User: What is the target, and where does the binder sit on it?

Advisor: It is a DUF6922 domain-containing protein from Bacteroidota. The site is mostly helical, with adjoining loops and the start of the chain. All structures and binding effects discussed here come from prediction, not from laboratory measurement.

User: The target sequence, possibly one domain of the protein, is: MWSDWKERIKLEPKVRHSLLWEYDLTGFDWQYMRALVVERVIERGRDEDYYAMFALYGGIEGVKQIIQDEVLNLSDKDIAFVCTAFNLKKEELKCYIRKQSRQALMHS

The starting design, a 63-residue minibinder, is: QRPRSRYSAEEIQEFFEKAKENIAELKAANGDGQDAREYLAKLREIFPEDFDEDFFSRLEQEI

Here is the predicted structure of the unmutated complex.
Amino acid sequence: MWSDWKERIKLEPKVRHSLLWEYDLTGFDWQYMRALVVERVIERGRDEDYYAMFALYGGIEGVKQIIQDEVLNLSDKDIAFVCTAFNLKKEELKCYIRKQSRQALMHS
Amino acid sequence: QRPRSRYSAEEIQEFFEKAKENIAELKAANGDGQDAREYLAKLREIFPEDFDEDFFSRLEQEI
Repeated sequence: MWSDWKERIKLEPKVRHSLLWEYDLTGFDWQYMRALVVERVIERGRDEDYYAMFALYGGIEGVKQIIQDEVLNLSDKDIAFVCTAFNLKKEELKCYIRKQSRQALMHS
Repeated sequence: QRPRSRYSAEEIQEFFEKAKENIAELKAANGDGQDAREYLAKLREIFPEDFDEDFFSRLEQEI
């Protein structure tokens, strides 16, 4: 993955404000809003945004837990991406499980 | 010379096999392969120095 992340976070990377354009970041609660931030970085982020996420949320392992348990909406391509990049199984992702349940209800 | 990748040859092969499986699944769900192309483009964008052009060329052939 991002195996150099412990060195790169020493540069104090930041999530680009353009990913969160609709929010006033003054007083923004980064821990309360972590699922939104992680979702936005997955959807539109670049290398520095990923390192910022690792700095905010306890490294790669902390971000993996947020992806699995708290991110509720990802596209099929972004599900495939996180499964590759974070070594996750799609059946472990709450967003994938929710999609499968919605699809079953719509096509039953 | 510096390694071009942060990953071992074994890790790269594991990523390749996972990527092939993901491409097959995205193609099954997407009639024109656009989601598979976007997935591969995202891998290239995020990991431009970790995988060589042969890695990406071989995956593109799966689409």

Does arginine in place of the binder's Lys18 make it stick better?

Advisor: No, predicted binding stays roughly where it is. Lysine in the binder's first helix hydrogen-bonds to target Asn87. Arginine, also long and positive, keeps that bond and adds some packing there, apparently to little effect. The starting design remains the current lead.

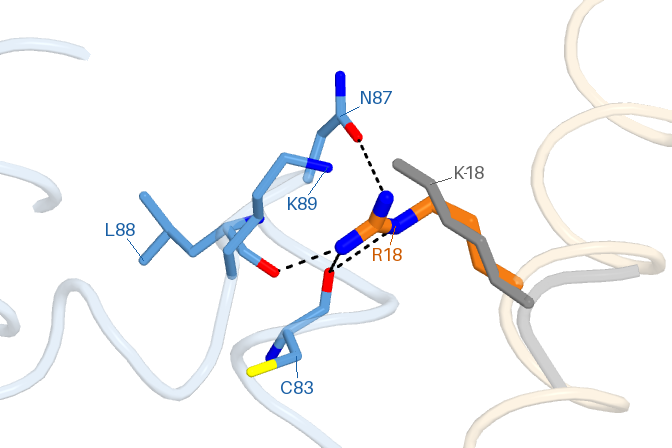
Arginine in place of Lys18 near target Asn87, with the old side chain gray, the new one orange and target residues blue. Each close-up shows one of several predicted models, with close polar atoms joined by dashes; the text goes by what most predictions agree on, which may be fewer bonds.

User: Should I expect a boost from histidine in place of Phe15, arginine in place of Leu43, valine in place of Ile46 and isoleucine in place of Phe47?

Advisor: No, expect a steep decline, so the current lead stays. Binder Phe15 rests on target Met1, and the other three residues form a hydrophobic patch around target Phe81. The new design has no reliable pose. Putting charge into that patch while shrinking its members may be the cause, but no replacement is isolated.

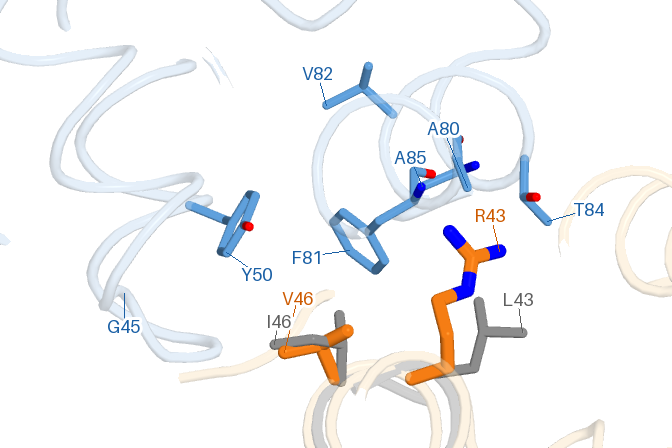
Valine in place of Ile46 and arginine in place of Leu43, laid onto the earlier design's pose near target Tyr50, Phe81 and Thr84.

User: Quick question: does serine in place of Phe15 alone help?

Advisor: Yes, predicted binding goes up, and this becomes the current lead. Serine gives up the packing on target Met1, and binder Phe47 loses touch with Met1 too. Those losses don't explain the gain, but the ring at position 15 appears dispensable.

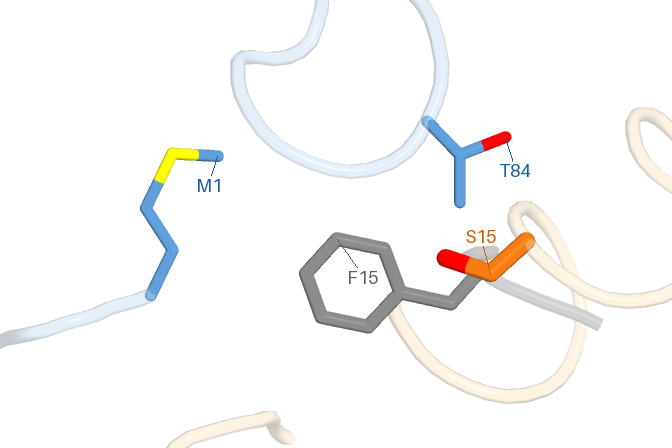
Serine in place of Phe15, with target Met1 and Thr84.

User: Is it enhancing, neutral or detrimental to put asparagine in place of Arg6, proline in place of Ala9, phenylalanine in place of Tyr39 and serine in place of Asp52?

Advisor: Detrimental in the prediction, so none is kept. Arg6, in the binder's opening loop, meets target Trp2 and Tyr51 and forms a salt bridge with Asp4; asparagine only grazes Ser3. Phe39 still packs on target Ala80 and Phe81, but merely touches Thr84 where tyrosine's hydroxyl makes a hydrogen bond. Positions 9 and 52 make no lasting contact. Either polar loss could matter.

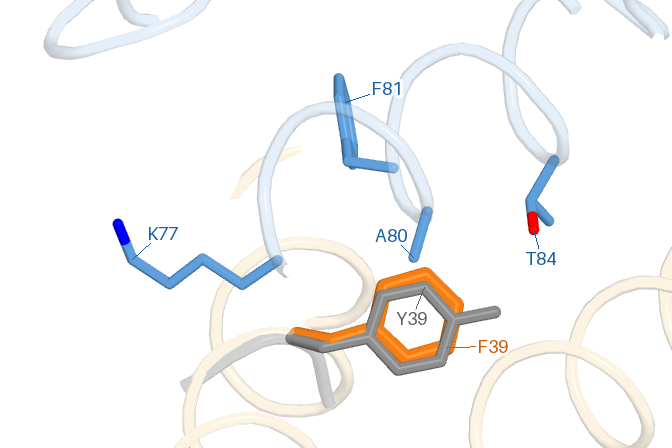
Phenylalanine in place of Tyr39, beside target Ala80, Phe81 and Thr84.

User: Does a design with asparagine in place of Arg6, arginine in place of Glu10, phenylalanine in place of Tyr39 and serine in place of Glu45 bind less well than the current lead?

Advisor: Yes, it is predicted to bind less well and is set aside. Asn6 manages a backbone hydrogen bond with target Ser3, Phe39 behaves as before, and position 10 stays clear of the target. Ser45 loses glutamate's salt bridge to target Arg46. Binder Phe47 and Phe51 gain contact with Met1, which seemingly cannot offset the lost charge pairs.

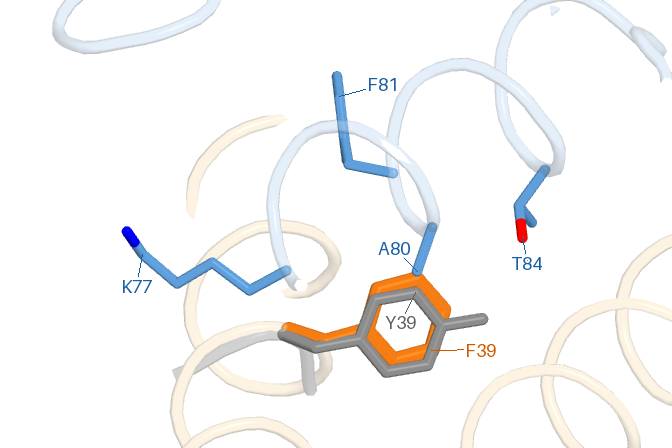
Phenylalanine in place of Tyr39 in this design, near target Lys77, Ala80, Phe81 and Thr84.

User: In what direction would asparagine in place of Ala29 and tryptophan in place of Lys42 move binding?

Advisor: Sharply downward in the prediction, leaving the current lead unchanged. Ala29 has no regular contact, but Lys42, in the binder's second helix, hydrogen-bonds to the backbone of target Ile42 and Glu43, pairs with Asp78 and lies against Phe81. A bulky, neutral ring cannot do all that, so tryptophan is the likelier reason no dependable pose emerges.

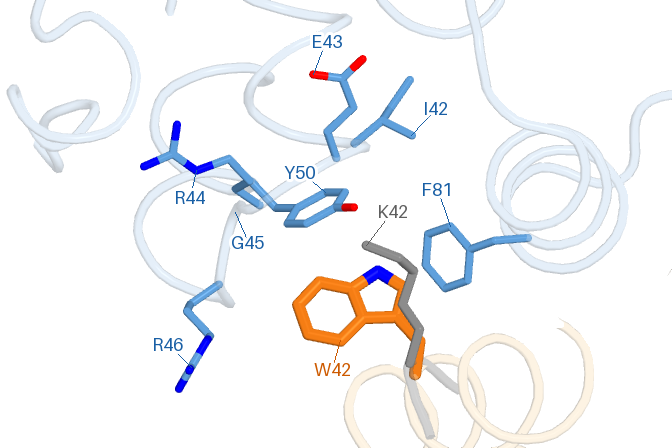
Tryptophan in place of Lys42, near target Ile42, Glu43 and Phe81.

User: Do methionine in place of Leu26 and valine in place of Leu43 make the binder stick better?

Advisor: No, modelled binding is far worse, and both are dropped. Binder Leu26 lies against target Asp76 and Lys77, and Leu43 against Phe81 and Thr84. The new pose is too uncertain to read. Both replacements are hydrophobic, so shape may be the issue.

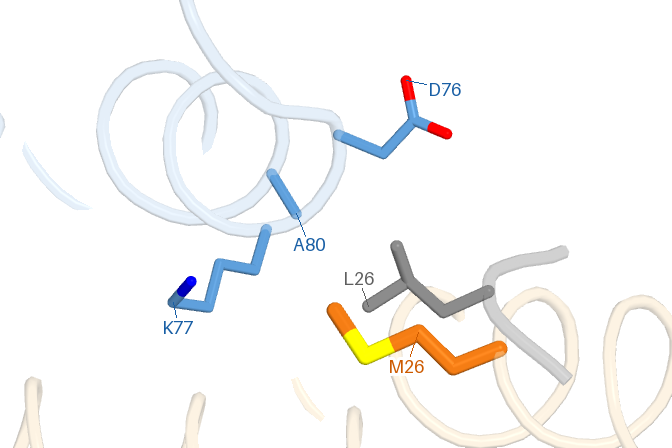
Methionine in place of Leu26, near target Asp76, Lys77 and Ala80.

User: Should I expect a boost from tryptophan in place of Tyr39 and isoleucine in place of Leu43?

Advisor: No, expect a large decline; the current lead holds. Both original residues contact target Phe81 and Thr84, and the new design finds no convincing pose. A larger ring beside a side chain that branches near the backbone may fit poorly there.

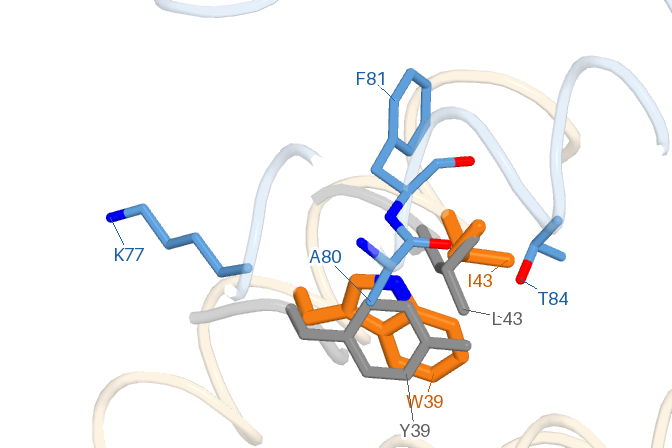
Tryptophan in place of Tyr39 and isoleucine in place of Leu43, by target Phe81 and Thr84.

User: Do arginine in place of Ile46 and tryptophan in place of Phe47 help?

Advisor: No, this design is predicted to bind much worse and is not kept. Binder Ile46 covers target Phe81, and Phe47, just past the second helix, meets Trp2, Phe81 and Ala85. No trustworthy pose remains. Added charge or added bulk could disrupt this nonpolar cluster.

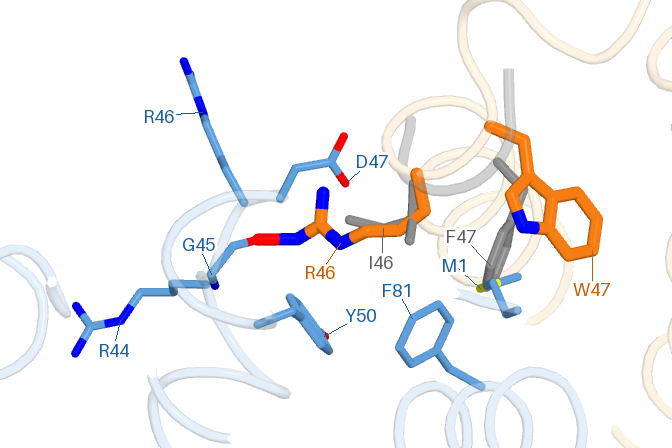
Arginine in place of Ile46 and tryptophan in place of Phe47, near target Met1, Arg46 and Phe81.

User: How would you classify proline in place of Tyr7, glutamine in place of Asn22, phenylalanine in place of Tyr39 and arginine in place of Glu45?

Advisor: Enhancing, by prediction, and all four enter the current lead. Pro7 gives up tyrosine's contact with target Met1, Gln22 stays on Ala80, and Phe39 packs on Ala80, Phe81 and Thr84. Arg45 trades the salt bridge for a hydrogen bond to target Gly45's backbone, despite the like charge of nearby Arg46.

Binder Leu26, Ile46 and Phe47 gain packing on target Ala80, Tyr50 and Met1 respectively, while Arg6 loses Trp2 and Tyr51. Better overall packing may explain the gain. Since Phe39 is tolerated here, Asn6 becomes the likelier shared problem in the earlier designs carrying both.

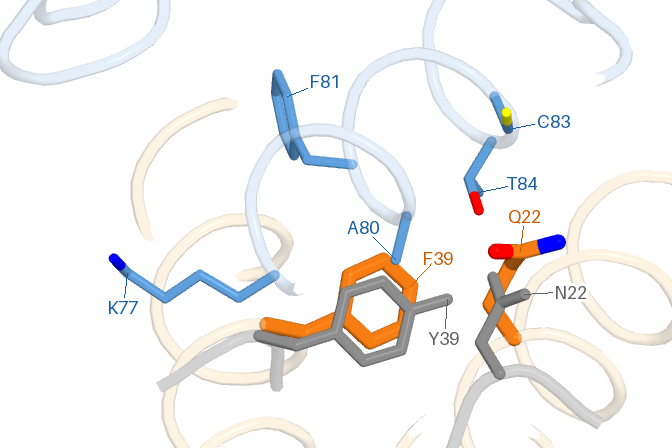
Phenylalanine in place of Tyr39 and glutamine in place of Asn22, near target Ala80, Phe81, Cys83 and Thr84.

User: With arginine in place of Lys18 and aspartate in place of Glu38, does the design bind less well?

Advisor: No, it is predicted to bind better and becomes the current lead. Lys18 hydrogen-bonds to target Asn87 and Leu88's backbone; arginine bonds to Thr84's backbone instead and leans on Asn87. The shorter Asp38 touches target Lys77 but loses the salt bridge. These contacts don't clearly explain the gain. Arg18 alone made little difference earlier, so Asp38 or the changed surroundings may matter.

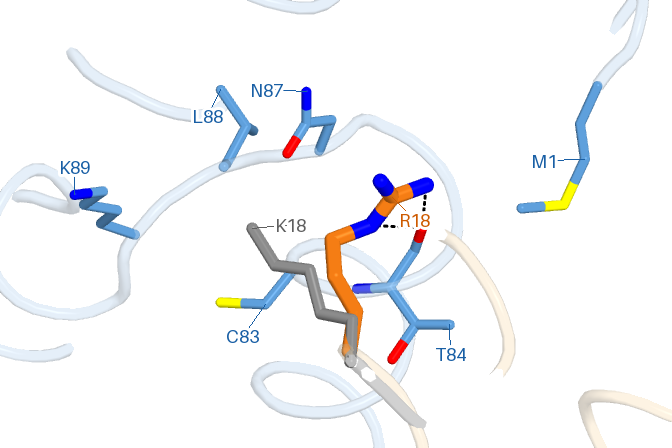
Arginine in place of Lys18, near target Thr84, Asn87 and Leu88.

User: Which way would aspartate in place of Pro7 and tyrosine in place of Asp50 move binding?

Advisor: Upward in the prediction, so both join the current lead. Proline makes no steady contact, whereas Asp7 hydrogen-bonds to target Ser3 and Met1's backbone. Binder Tyr50 packs on Met1, which aspartate only brushes, and Ser15 now touches it too. Holding the start of the target chain from these loops plausibly outweighs Lys42 losing Glu43 and Leu43 losing Thr84.

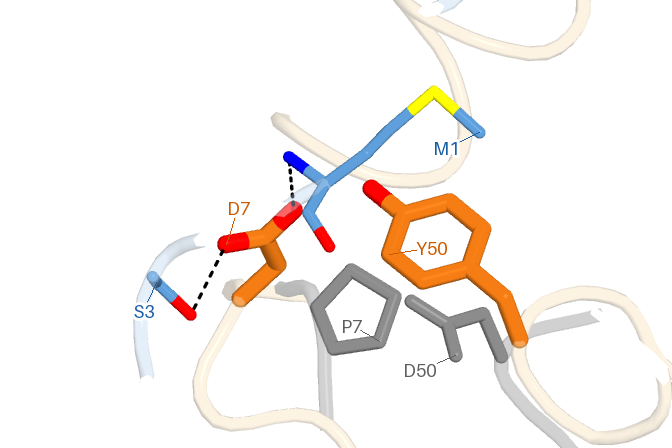
Aspartate in place of Pro7 and tyrosine in place of Asp50, with target Met1 and Ser3.

User: Does the binder stick better with glutamate in place of Asp38, valine in place of Phe39, leucine in place of Arg45 and tyrosine in place of Phe47?

Advisor: No, predicted binding is far worse, and the current lead stands. Glu38 restores the salt bridge to target Lys77, but Val39 loses Ala80 and Thr84. Leu45 rests on target Arg46 without the bond to Gly45. Tyr47 keeps Met1 and Trp2 but leaves Phe81 and Ala85, and binder Tyr50 slips off Met1. Thinner hydrophobic packing is a plausible cause.

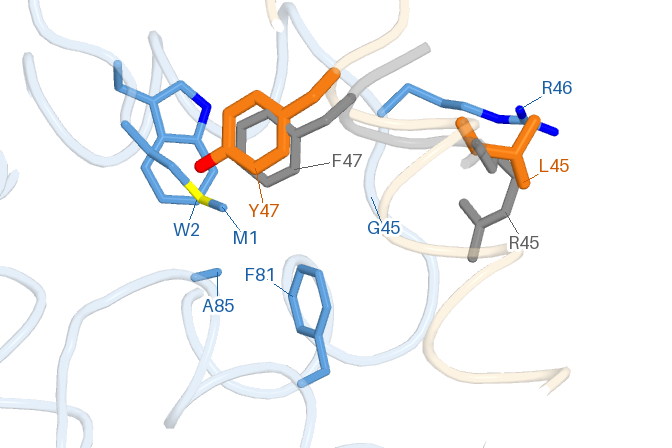
Tyrosine in place of Phe47 and leucine in place of Arg45, near target Trp2, Gly45, Arg46 and Phe81.

User: Should I expect glutamate in place of Phe39 to boost binding?

Advisor: No, expect a severe decline, so Phe39 stays. Its ring covers target Ala80, Phe81 and Thr84, and with glutamate the binder has no credible pose. This lone replacement suggests that the largely nonpolar surface suits a ring far better than a negative charge, which is costly to bury.

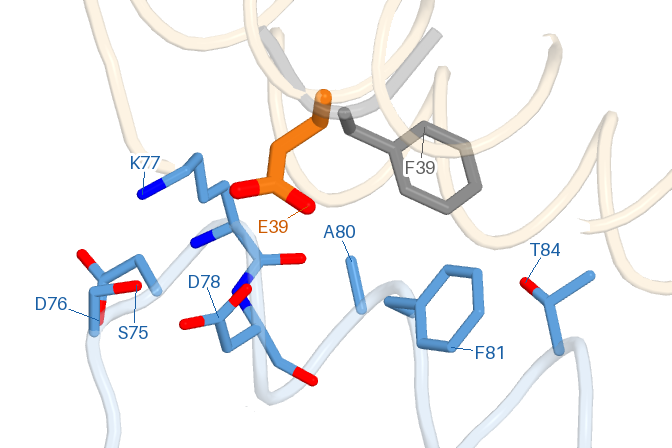
Glutamate in place of Phe39, laid onto the earlier design's pose near target Ala80, Phe81 and Thr84.

User: Do histidine in place of Pro3, isoleucine in place of Asp7, tryptophan in place of Glu25 and leucine in place of Phe39 help?

Advisor: No, the design is predicted to bind worse and is passed over. His3 loses proline's faint touch on target Arg8, and Ile7 loses the hydrogen bonds to Met1 and Ser3. Trp25 spreads over target Asp76, Ile79, Ala80 and Lys90 but sacrifices the Lys90 salt bridge. Leu39 keeps Ala80 and Phe81 but misses Thr84. The added packing apparently does not repay these losses.

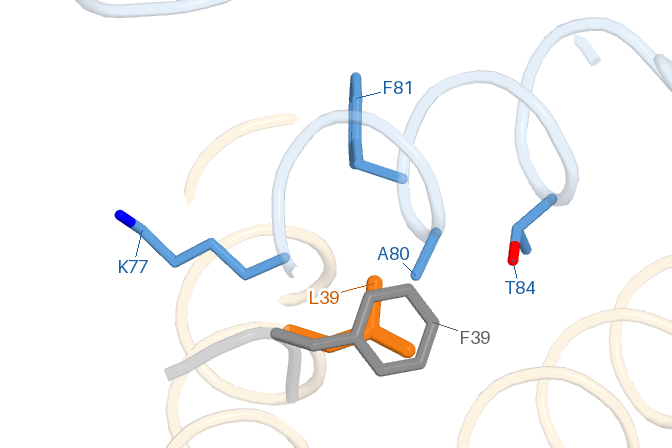
Leucine in place of Phe39, near target Ala80, Phe81 and Thr84.

User: Is valine in place of Leu43 alone enhancing, neutral or detrimental?

Advisor: Neutral in the prediction, and the current lead keeps leucine. Either side chain packs on target Phe81. That casts suspicion on Met26 in the earlier pairing with Val43, although Leu43 also reached Thr84 in that lead, so shortening it may have cost more there.

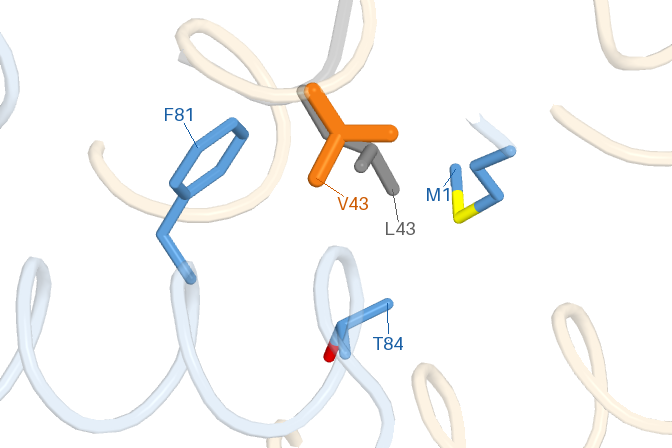
Valine in place of Leu43, with target Met1, Phe81 and Thr84.

User: Which design is best overall?

Advisor: The current lead, predicted to bind far better than the start, with a confidently modelled interface. It carries Asp7, Ser15, Arg18, Gln22, Asp38, Phe39, Arg45 and Tyr50: QRPRSRDSAEEIQESFERAKEQIAELKAANGDGQDARDFLAKLRRIFPEYFDEDFFSRLEQEI

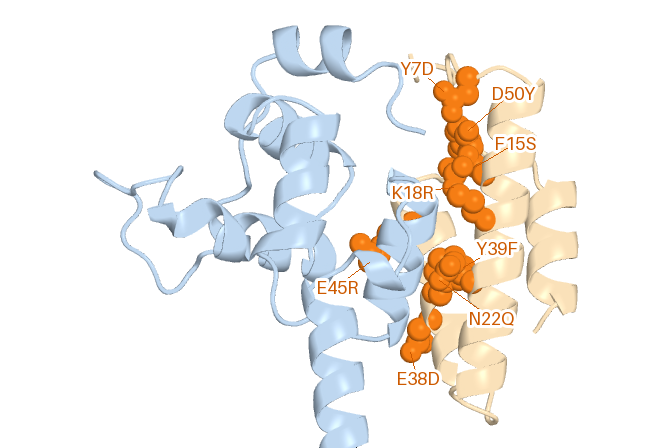
The final complex, with the target pale blue, the binder pale orange and side chains that differ from the start as orange spheres.

User: What does this target want from a binder?

Advisor: The predictions favor hydrophobic cover around target Phe81: phenylalanine at binder positions 39 and 47, isoleucine at 46, and leucine or valine at 43, with Leu26 nearby on Ala80. Lys42 lies on Phe81 too, while its charged tip reaches target Asp78 and the backbone of Ile42.

At the start of the target chain, they favor Arg6 by Asp4, a hydrogen-bonding Asp7 and an aromatic Tyr50 on Met1, with serine rather than phenylalanine at 15. Along the edge, the best design has Arg18 and Arg45 bonding to the target backbone and Glu25 paired with Lys90. Most of these preferences are inferred from grouped replacements.

The clearest thing to avoid is negative charge at 39. Designs with arginine at 43 or 46, tryptophan at 39, 42 or 47, methionine at 26 or asparagine at 6 also fare poorly in the predictions, though always alongside other replacements.